Researcher: The target is an SRPBCC family protein from Actinomycetota: MTRVRAERDASGSVAEAETVWYEPARWASWVEGFGHVVSIQGPWPQAGAEVIWQSRPGGRGRVTERVVSHEPGAGQELEVTDDSLTGRQTVRFEALADGVSVSVVLDYRLRRRLPAGALVDRLFIRRALADSLRRTLGRFAAELADR

The starting design is a 66-residue minibinder: MTLQEIRDEMEDNLEDFKIIKEEFLKEEKENPGSSKEYRAAIVALMEIYSERGAELFILYLKKIAQ

Here is the predicted structure of the unmutated complex.
């Protein structure tokens, strides 16, 4: 398992951050590489729900997110699969004195087995995912501020 | 560097270090007797990440002391 993490302080309350985070209609504004929703089944964002979305070309392909757990006021845990990886993504929201802290952890493994000596590819992929996640959180903070 | 940027770099350094270690241990288990050149390259790479990690943590400590 390989880990990427991003954390960002933003304006607003935990409740406001959660509203924006779980609203599919807003994802195109802040989720990097987001194309469109393919389907939503079950009681999103609650446990047992599933979202399938399509990334823009050259990205993640078709992304499947299954909700493992959801704690209102605290966060959500997803099982995630896309063209390149499978993993567990956790978002957490914590109140600050003047805002909210949003953190995301993705624990993943690559679906494609890399040959021995593909160390450079593994490092490159991890850094690209970490950078993308941090950009997404930056856009999320901007989306939340524009509320 | 902001405090958040230092924290991000420390996390990236640590996670990359783990990947390098895992890849070596996996290779050694699957193909025992890795070449002298390969092992030397891994040592050099691990030294670079270890030194950078120490630098980043020192920067972190200095930043929070303000």
């Amino acid at each position: 398992m390989t880990r990427v993490r991003a954390e960002r302080d933003a304006s607003g309350s935990v409740a406001e951050a959660e509203t924006v985070w779980y609203e599919p209609a807003r994802w195109a504004s802040w989720v990097e590489g987001f194309g469109h929703v393919v389907s939503i089944q079950g009681p999103w964002p609650q446990a047992g729900a599933e979202v399938i979305w399509q990334s823009r070309p050259g990205g993640r392909g078709r992304v499947t997110e299954r909700v493992v757990s959801h704690e209102p006021g605290a966060g959500q845990e997803l099982e995630v699969t896309d063209d390149s990886l499978t993993g567990r993504q956790t978002v957490r929201f914590e109140a600050l004195a003047d805002g909210v802290s949003v953190s995301v952890v993705l624990d993943y493994r690559l679906r494609r087995r890399l040959p021995a000596g593909a160390l450079v590819d593994r490092l490159f992929i991890r850094r690209a995912l970490a950078d993308s996640l941090r950009r997404t959180l930056g856009r999320f903070a901007a989306e939340l501020a524009d509320r | 560097m902001t405090l958040q940027e230092i924290r991000d770099e420390m996390e990236d350094n640590l996670e990359d270090f783990k990947i390098i270690k895992e890849e070596f241990l996996k290779e050694e288990k699957e193909n025992p007797g890795s070449s002298k050149e390969y092992r030397a390259a891994i040592v050099a790479l691990m030294e670079i990440y270890s030194e950078r990690g120490a630098e980043l943590f020192i920067l972190y400590l200095k930043k929070i002391a303000q």

Where do they meet?

Modeller: The binder's first helix lies against a helical stretch of the target that presents L119, L123 and the arginines R122, R126, R127 and R134. A neighbouring target strand adds T2, R3, R5 and E7. All structures and binding effects here are computed, and would need experiments to confirm them.

Researcher: Is it true that D16K, in the binder's first helix, would leave binding unaffected?

Modeller: No, predicted binding drops sharply. D16 rests against target L123 and forms salt bridges with R126 and R127, whereas the lysine variant has no reliable bound arrangement. A positive charge facing those arginines probably turns attraction into repulsion.

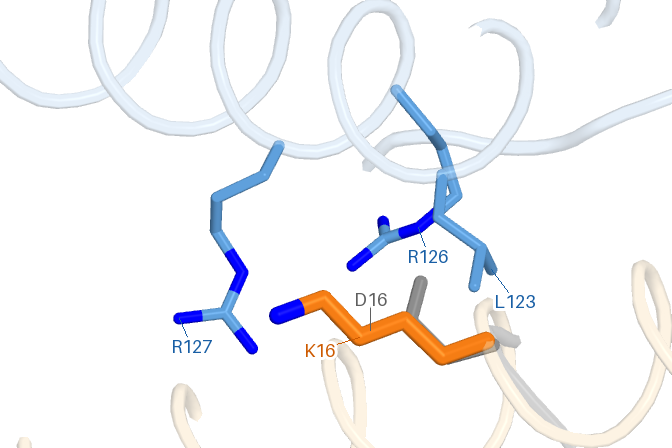
D16K overlaid on the earlier pose near target L123, R126 and R127, with the old side chain gray, the new one orange and target residues blue. These views use one predicted model apiece and draw its polar contacts as dashes; a bond that most other predictions lack is treated as absent in the text.

Researcher: Will the target be bound less tightly after I19L?

Modeller: No, more tightly in the prediction, and this candidate becomes the baseline. Both side chains sit among target T2, R122, L123 and R126. Elsewhere, binder D12 loses its packing against R126, and binder E22 its salt bridge to R122. The contacts don't explain the gain, though leucine's shape may fit better.

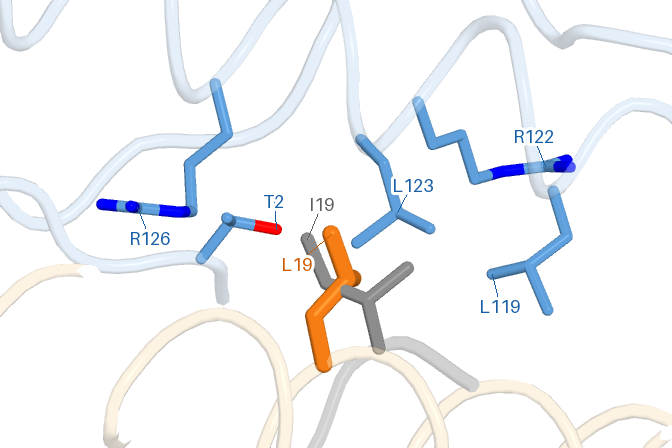
I19L among target T2, L119, R122, L123 and R126.

Researcher: Should D12E be considered a gain-of-binding variant?

Modeller: No, it is predicted to lose heavily. D12 pairs with target R126, R127 and R134 and makes a backbone hydrogen bond to R126. With glutamate, the binder cannot be placed with confidence. The charge is unchanged, so the extra length is the likely problem.

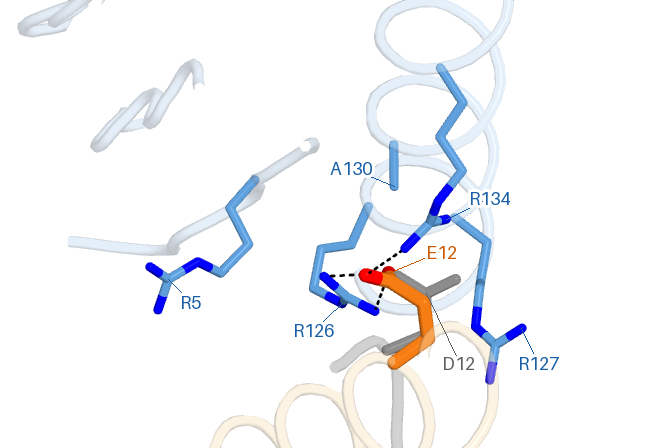
D12E beside target R126, R127 and R134.

Researcher: Would L19A leave binding as it is?

Modeller: No, computed binding falls steeply, and no dependable complex emerges. Alanine is presumably too small to fill the space leucine occupies between target T2, R122, L123 and R126.

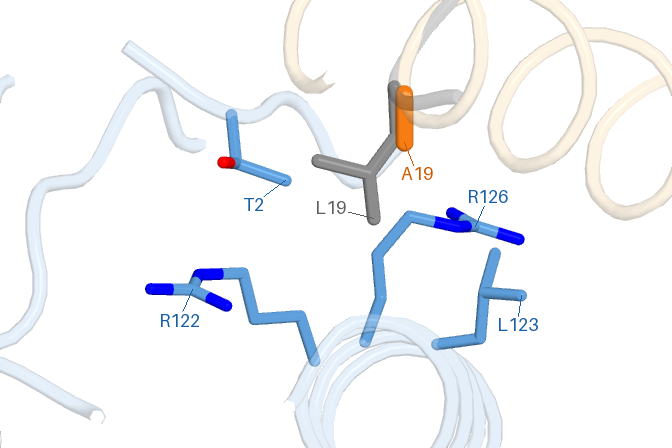
L19A superimposed on the earlier pose, with target T2, R122, L123 and R126.

Researcher: Will the target be held less tightly after L19H?

Modeller: Yes, far less tightly by prediction, with leucine's contacts giving way to an uncertain placement. Histidine has bulk, but its flat, polar ring probably suits target L123 and the arginines' hydrocarbon stems poorly.

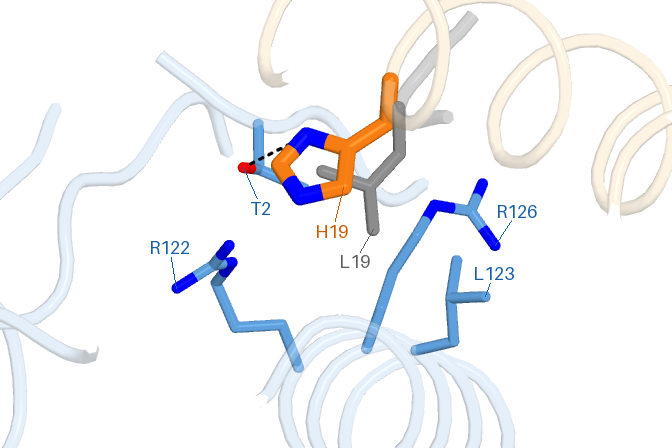
L19H amid target T2, R122, L123 and R126.

Researcher: Does E9A count as a gain-of-binding substitution?

Modeller: No, modelled binding is about the same, so the baseline keeps E9. Alanine gives up a salt bridge to target R127 and makes no lasting contact instead. That bridge seems dispensable, perhaps because binder D12 and D16 already engage the same arginine.

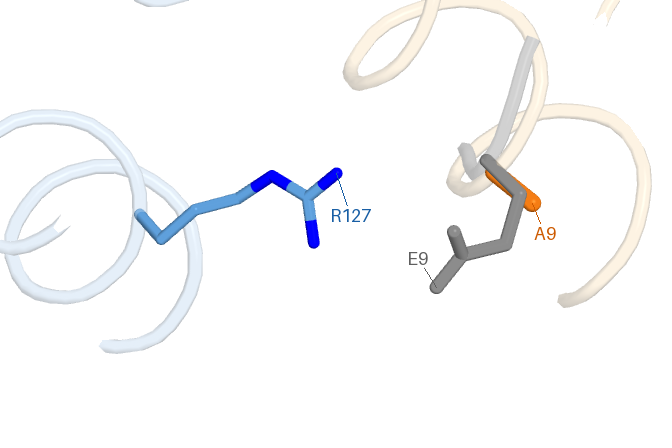
E9A next to target R127.

Researcher: Is binding unaffected by E15K?

Modeller: No, it is expected to drop greatly. E15 lies against target R3 and R126, and the lysine variant finds no convincing position. Even without a salt bridge, glutamate probably benefits from positive surroundings that would repel lysine.

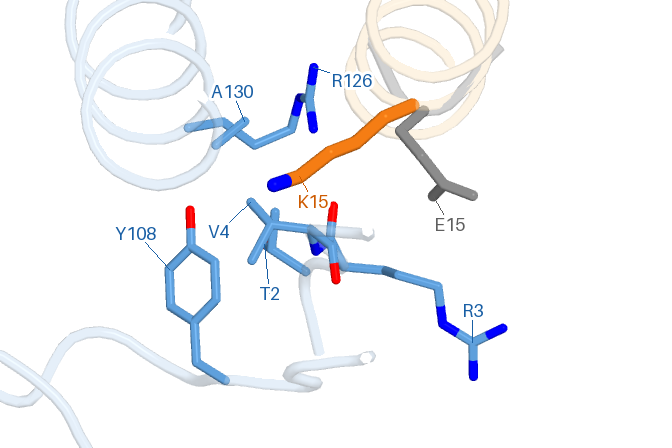
E15K laid over the earlier pose, near target R3, Y108, R126 and A130.

Researcher: Will E23Y loosen the hold on the target?

Modeller: No, the predicted hold tightens, and Y23 joins L19 in the baseline. Tyrosine gives up glutamate's salt bridge to target R122, still lies against L119 and R122, and adds a hydrogen bond to the backbone of G117. Its ring plausibly covers nonpolar surface while its hydroxyl reaches the target's loop.

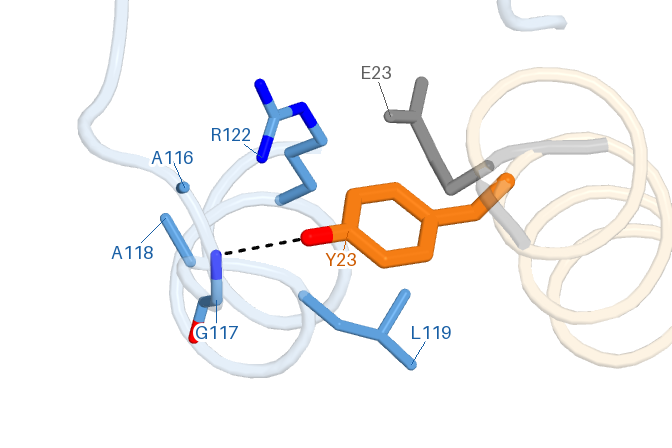
E23Y by target A116, G117, A118, L119 and R122.

Researcher: Should I20F be considered a gain for binding?

Modeller: No, it is a large computed loss. Phenylalanine touches target L119 and L123 just as isoleucine does, but binder L19 loses contact with target R126. The bigger ring may disturb how its neighbour sits.

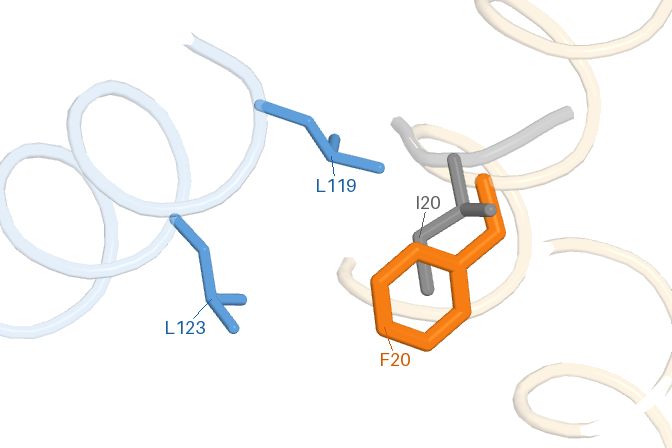
I20F against target L119 and L123.

Researcher: Is it true that L19I, restoring the starting residue, would make no difference now?

Modeller: No, predicted binding is much weaker. Isoleucine keeps target T2, L123 and R126 but loses R122, as does binder Y23. Binder E11's salt bridge to target R5 and binder D12's backbone hydrogen bond to R126 also disappear. Branching close to the backbone may shift how the whole helix rests.

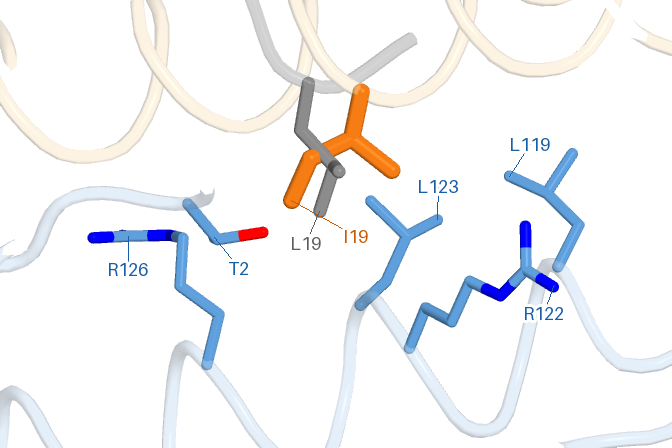
L19I surrounded by target T2, L119, R122, L123 and R126.

Researcher: Will the target be bound less tightly after I42E, in the binder's second helix?

Modeller: Yes, less tightly in the model. I42 only grazes target L119, and glutamate makes no sustained contact. So small a contact hardly explains the loss; a charge here may instead unsettle the binder's own hydrophobic packing.

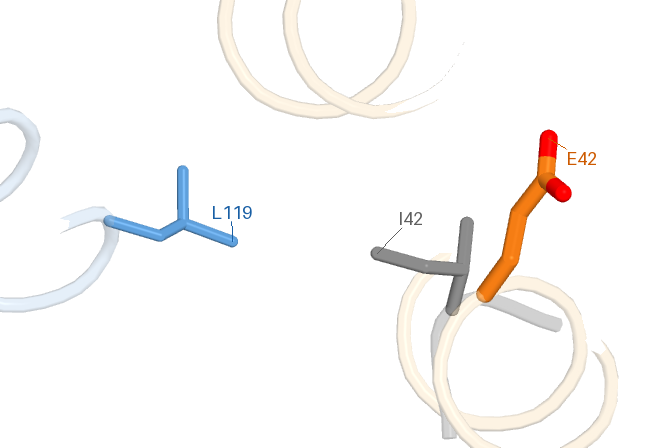
I42E near target L119.

Researcher: Is D12Y a gain-of-binding variant?

Modeller: No, a severe loss is predicted, with no trustworthy bound structure. Tyrosine removes the charge that pairs with target R126, R127 and R134, and probably crowds the space between them.

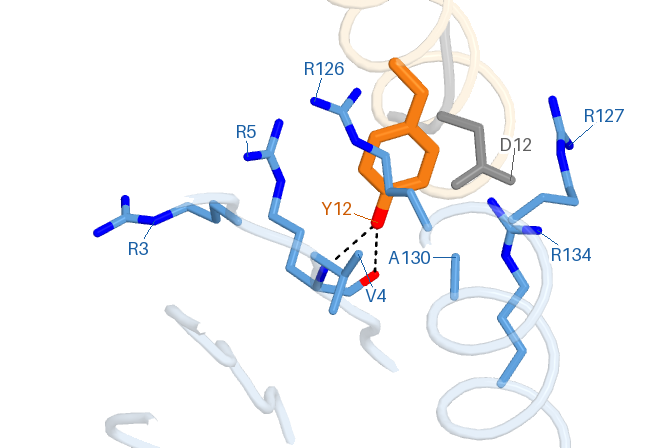
D12Y with target R5, R126, R127, A130 and R134.

Researcher: Would E22D leave binding unaffected?

Modeller: Yes, essentially unaffected by prediction, and E22 stays. Either acid merely brushes target M1, so side-chain length seems to matter little at this edge of the site.

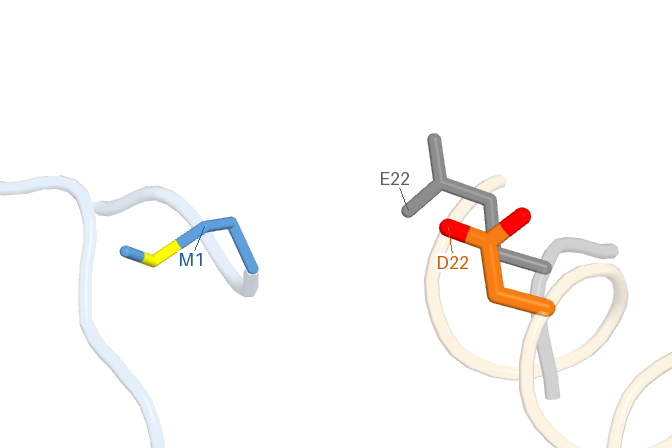
E22D beside target M1.

Researcher: Will binding be weaker after D12W?

Modeller: Yes, it is computed to be far weaker. Aspartate's salt bridges to the target arginines are no longer possible, and the binder's position becomes uncertain. As with tyrosine, a large neutral ring appears to be a poor substitute for a compact acid.

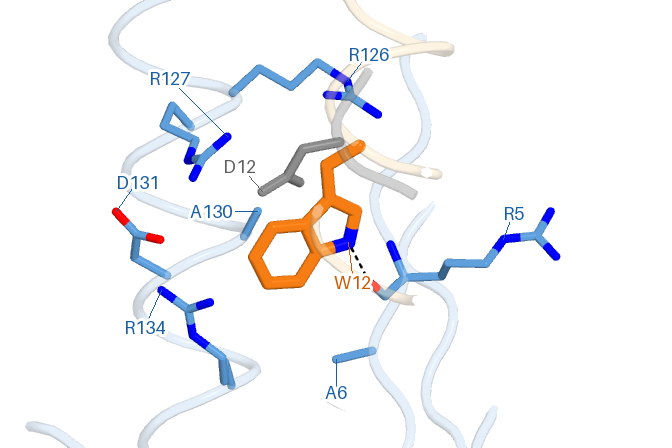
D12W among target R5, R126, R127, D131 and R134.

Researcher: Should L19E be classed as gaining binding?

Modeller: No, it loses a great deal in the prediction, and no clear docking replaces leucine's contacts. Although target R122 and R126 are close, this position apparently needs nonpolar contact with their stems and L123 more than an opposite charge.

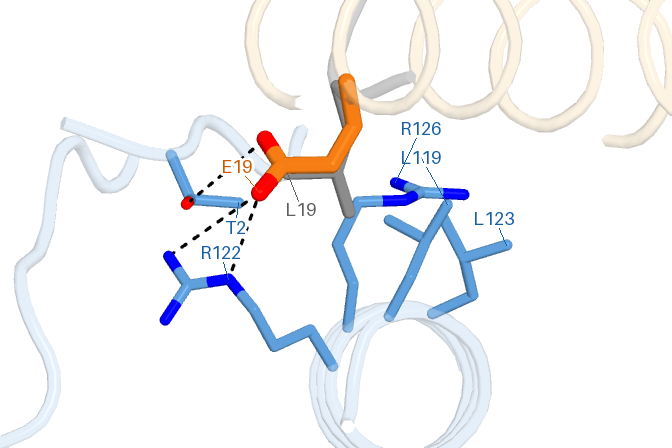
L19E near target T2, L119, R122, L123 and R126.

Researcher: Is it true that E11I would leave binding unchanged?

Modeller: No, predicted binding rises, and I11 enters the baseline. Glutamate's salt bridge to target R5 gives way to packing against R5 and E7. Binder E15 now pairs with R5, and binder D8 gains a backbone hydrogen bond to target R134. The benefit may come from covering the strand while R5 still has an acidic partner.

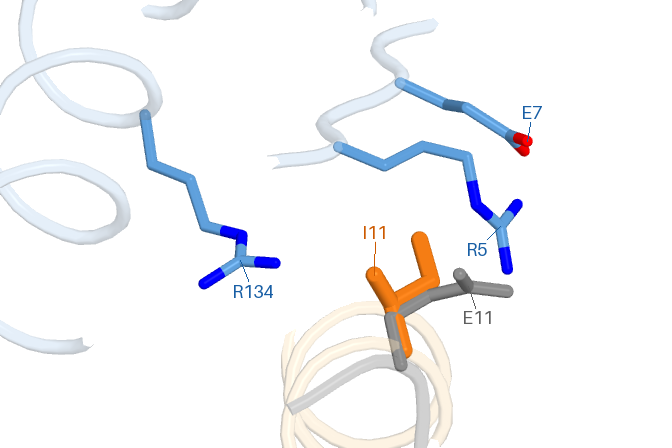
E11I with target R5, E7 and R134.

Researcher: Will the target be held less tightly after L59E, in the second helix?

Modeller: Yes, modelled binding weakens. Neither residue has a persistent target contact, but binder Y23 loses a hydrogen bond it makes in the baseline to the backbone of target A118. Binder K18 also no longer sits near the like-charged target R3. The effect is presumably indirect, perhaps through poorer packing between the binder's helices.

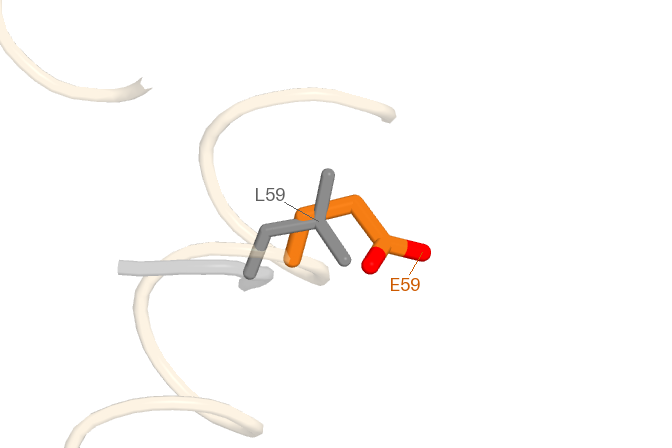
L59E, with no target residue close enough to be drawn.

Researcher: On this baseline, should D12E be considered a gain-of-binding variant?

Modeller: No, the predicted loss is again large, though this time there is a complex to inspect. Glutamate keeps the backbone hydrogen bond to target R126 and the salt bridges to R126 and R134, but loses the bridge to R127 and trades packing on R126 for R134. It also escapes the nearby negative charge of target D131, evidently without enough benefit. The shorter aspartate seems better placed to engage the whole arginine cluster.

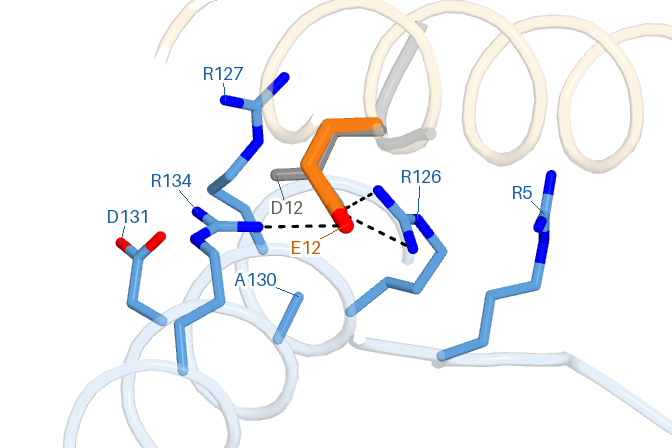
D12E amid target R126, R127, D131 and R134.

Researcher: Would binding be unaffected by E9G?

Modeller: No, it is expected to fall sharply. The salt bridge to target R127 goes, along with binder D12's backbone hydrogen bond to target R126, binder Y23's bond to target A118, and binder K18's closeness to target R3. Alanine loses the same bridge at little cost on an earlier baseline, so glycine's tendency to loosen a helix is the likelier cause.

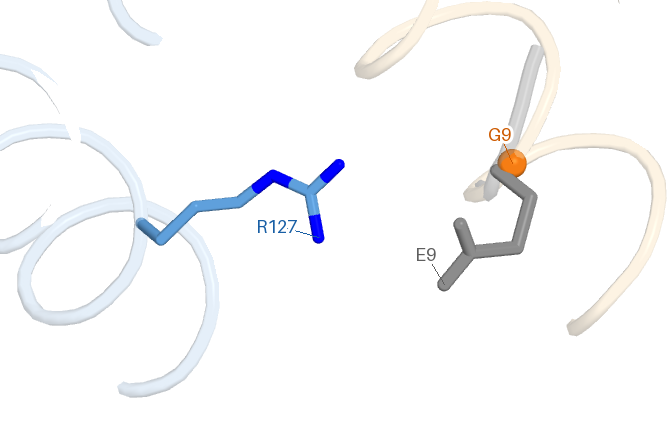
E9G beside target R127.

Researcher: Which design comes out best overall?

Modeller: The one carrying E11I/I19L/E23Y, which has a confidently modelled interface and is predicted to bind far better than the start: MTLQEIRDEMIDNLEDFKLIKEYFLKEEKENPGSSKEYRAAIVALMEIYSERGAELFILYLKKIAQ

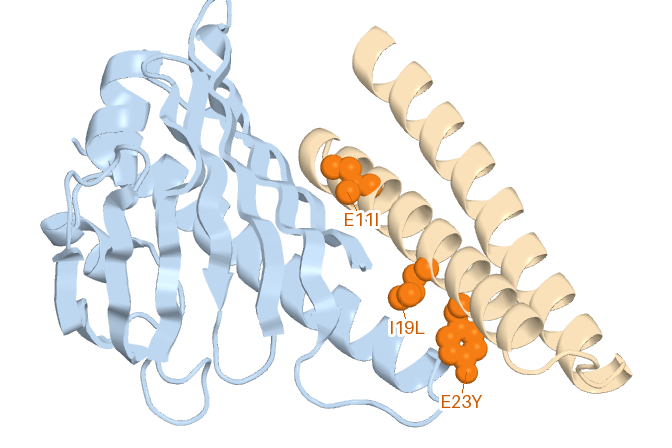
The final complex, with the target pale blue, the binder pale orange and the E11I/I19L/E23Y side chains as orange spheres.

Researcher: What does this target want from a binder?

Modeller: The predictions favor a helix that offers acids to the target's arginines and well-fitted nonpolar side chains to its leucines. Binder D12 and D16 pair with target R126 and R127, binder D8 and D12 with target R134, and binder E15 with target R5. At position 12, aspartate beats every alternative tried.

Further along the binder, the predictions favor leucine at 19 and isoleucine at 20 over the target's L119 and L123 patch, and tyrosine at 23 to reach the adjoining loop backbone. Isoleucine at 11 suits the target strand. At both 11 and 23, a salt bridge is worth trading for other contacts.

They disfavor lysine at 15 or 16, a longer or aromatic residue at 12, a small, polar or beta-branched one at 19, and phenylalanine at 20. Position 22 tolerates a shorter acid, and position 9 accepts alanine but not glycine. Positions 42 and 59 fare better hydrophobic than acidic, probably because they support the binder's own fold.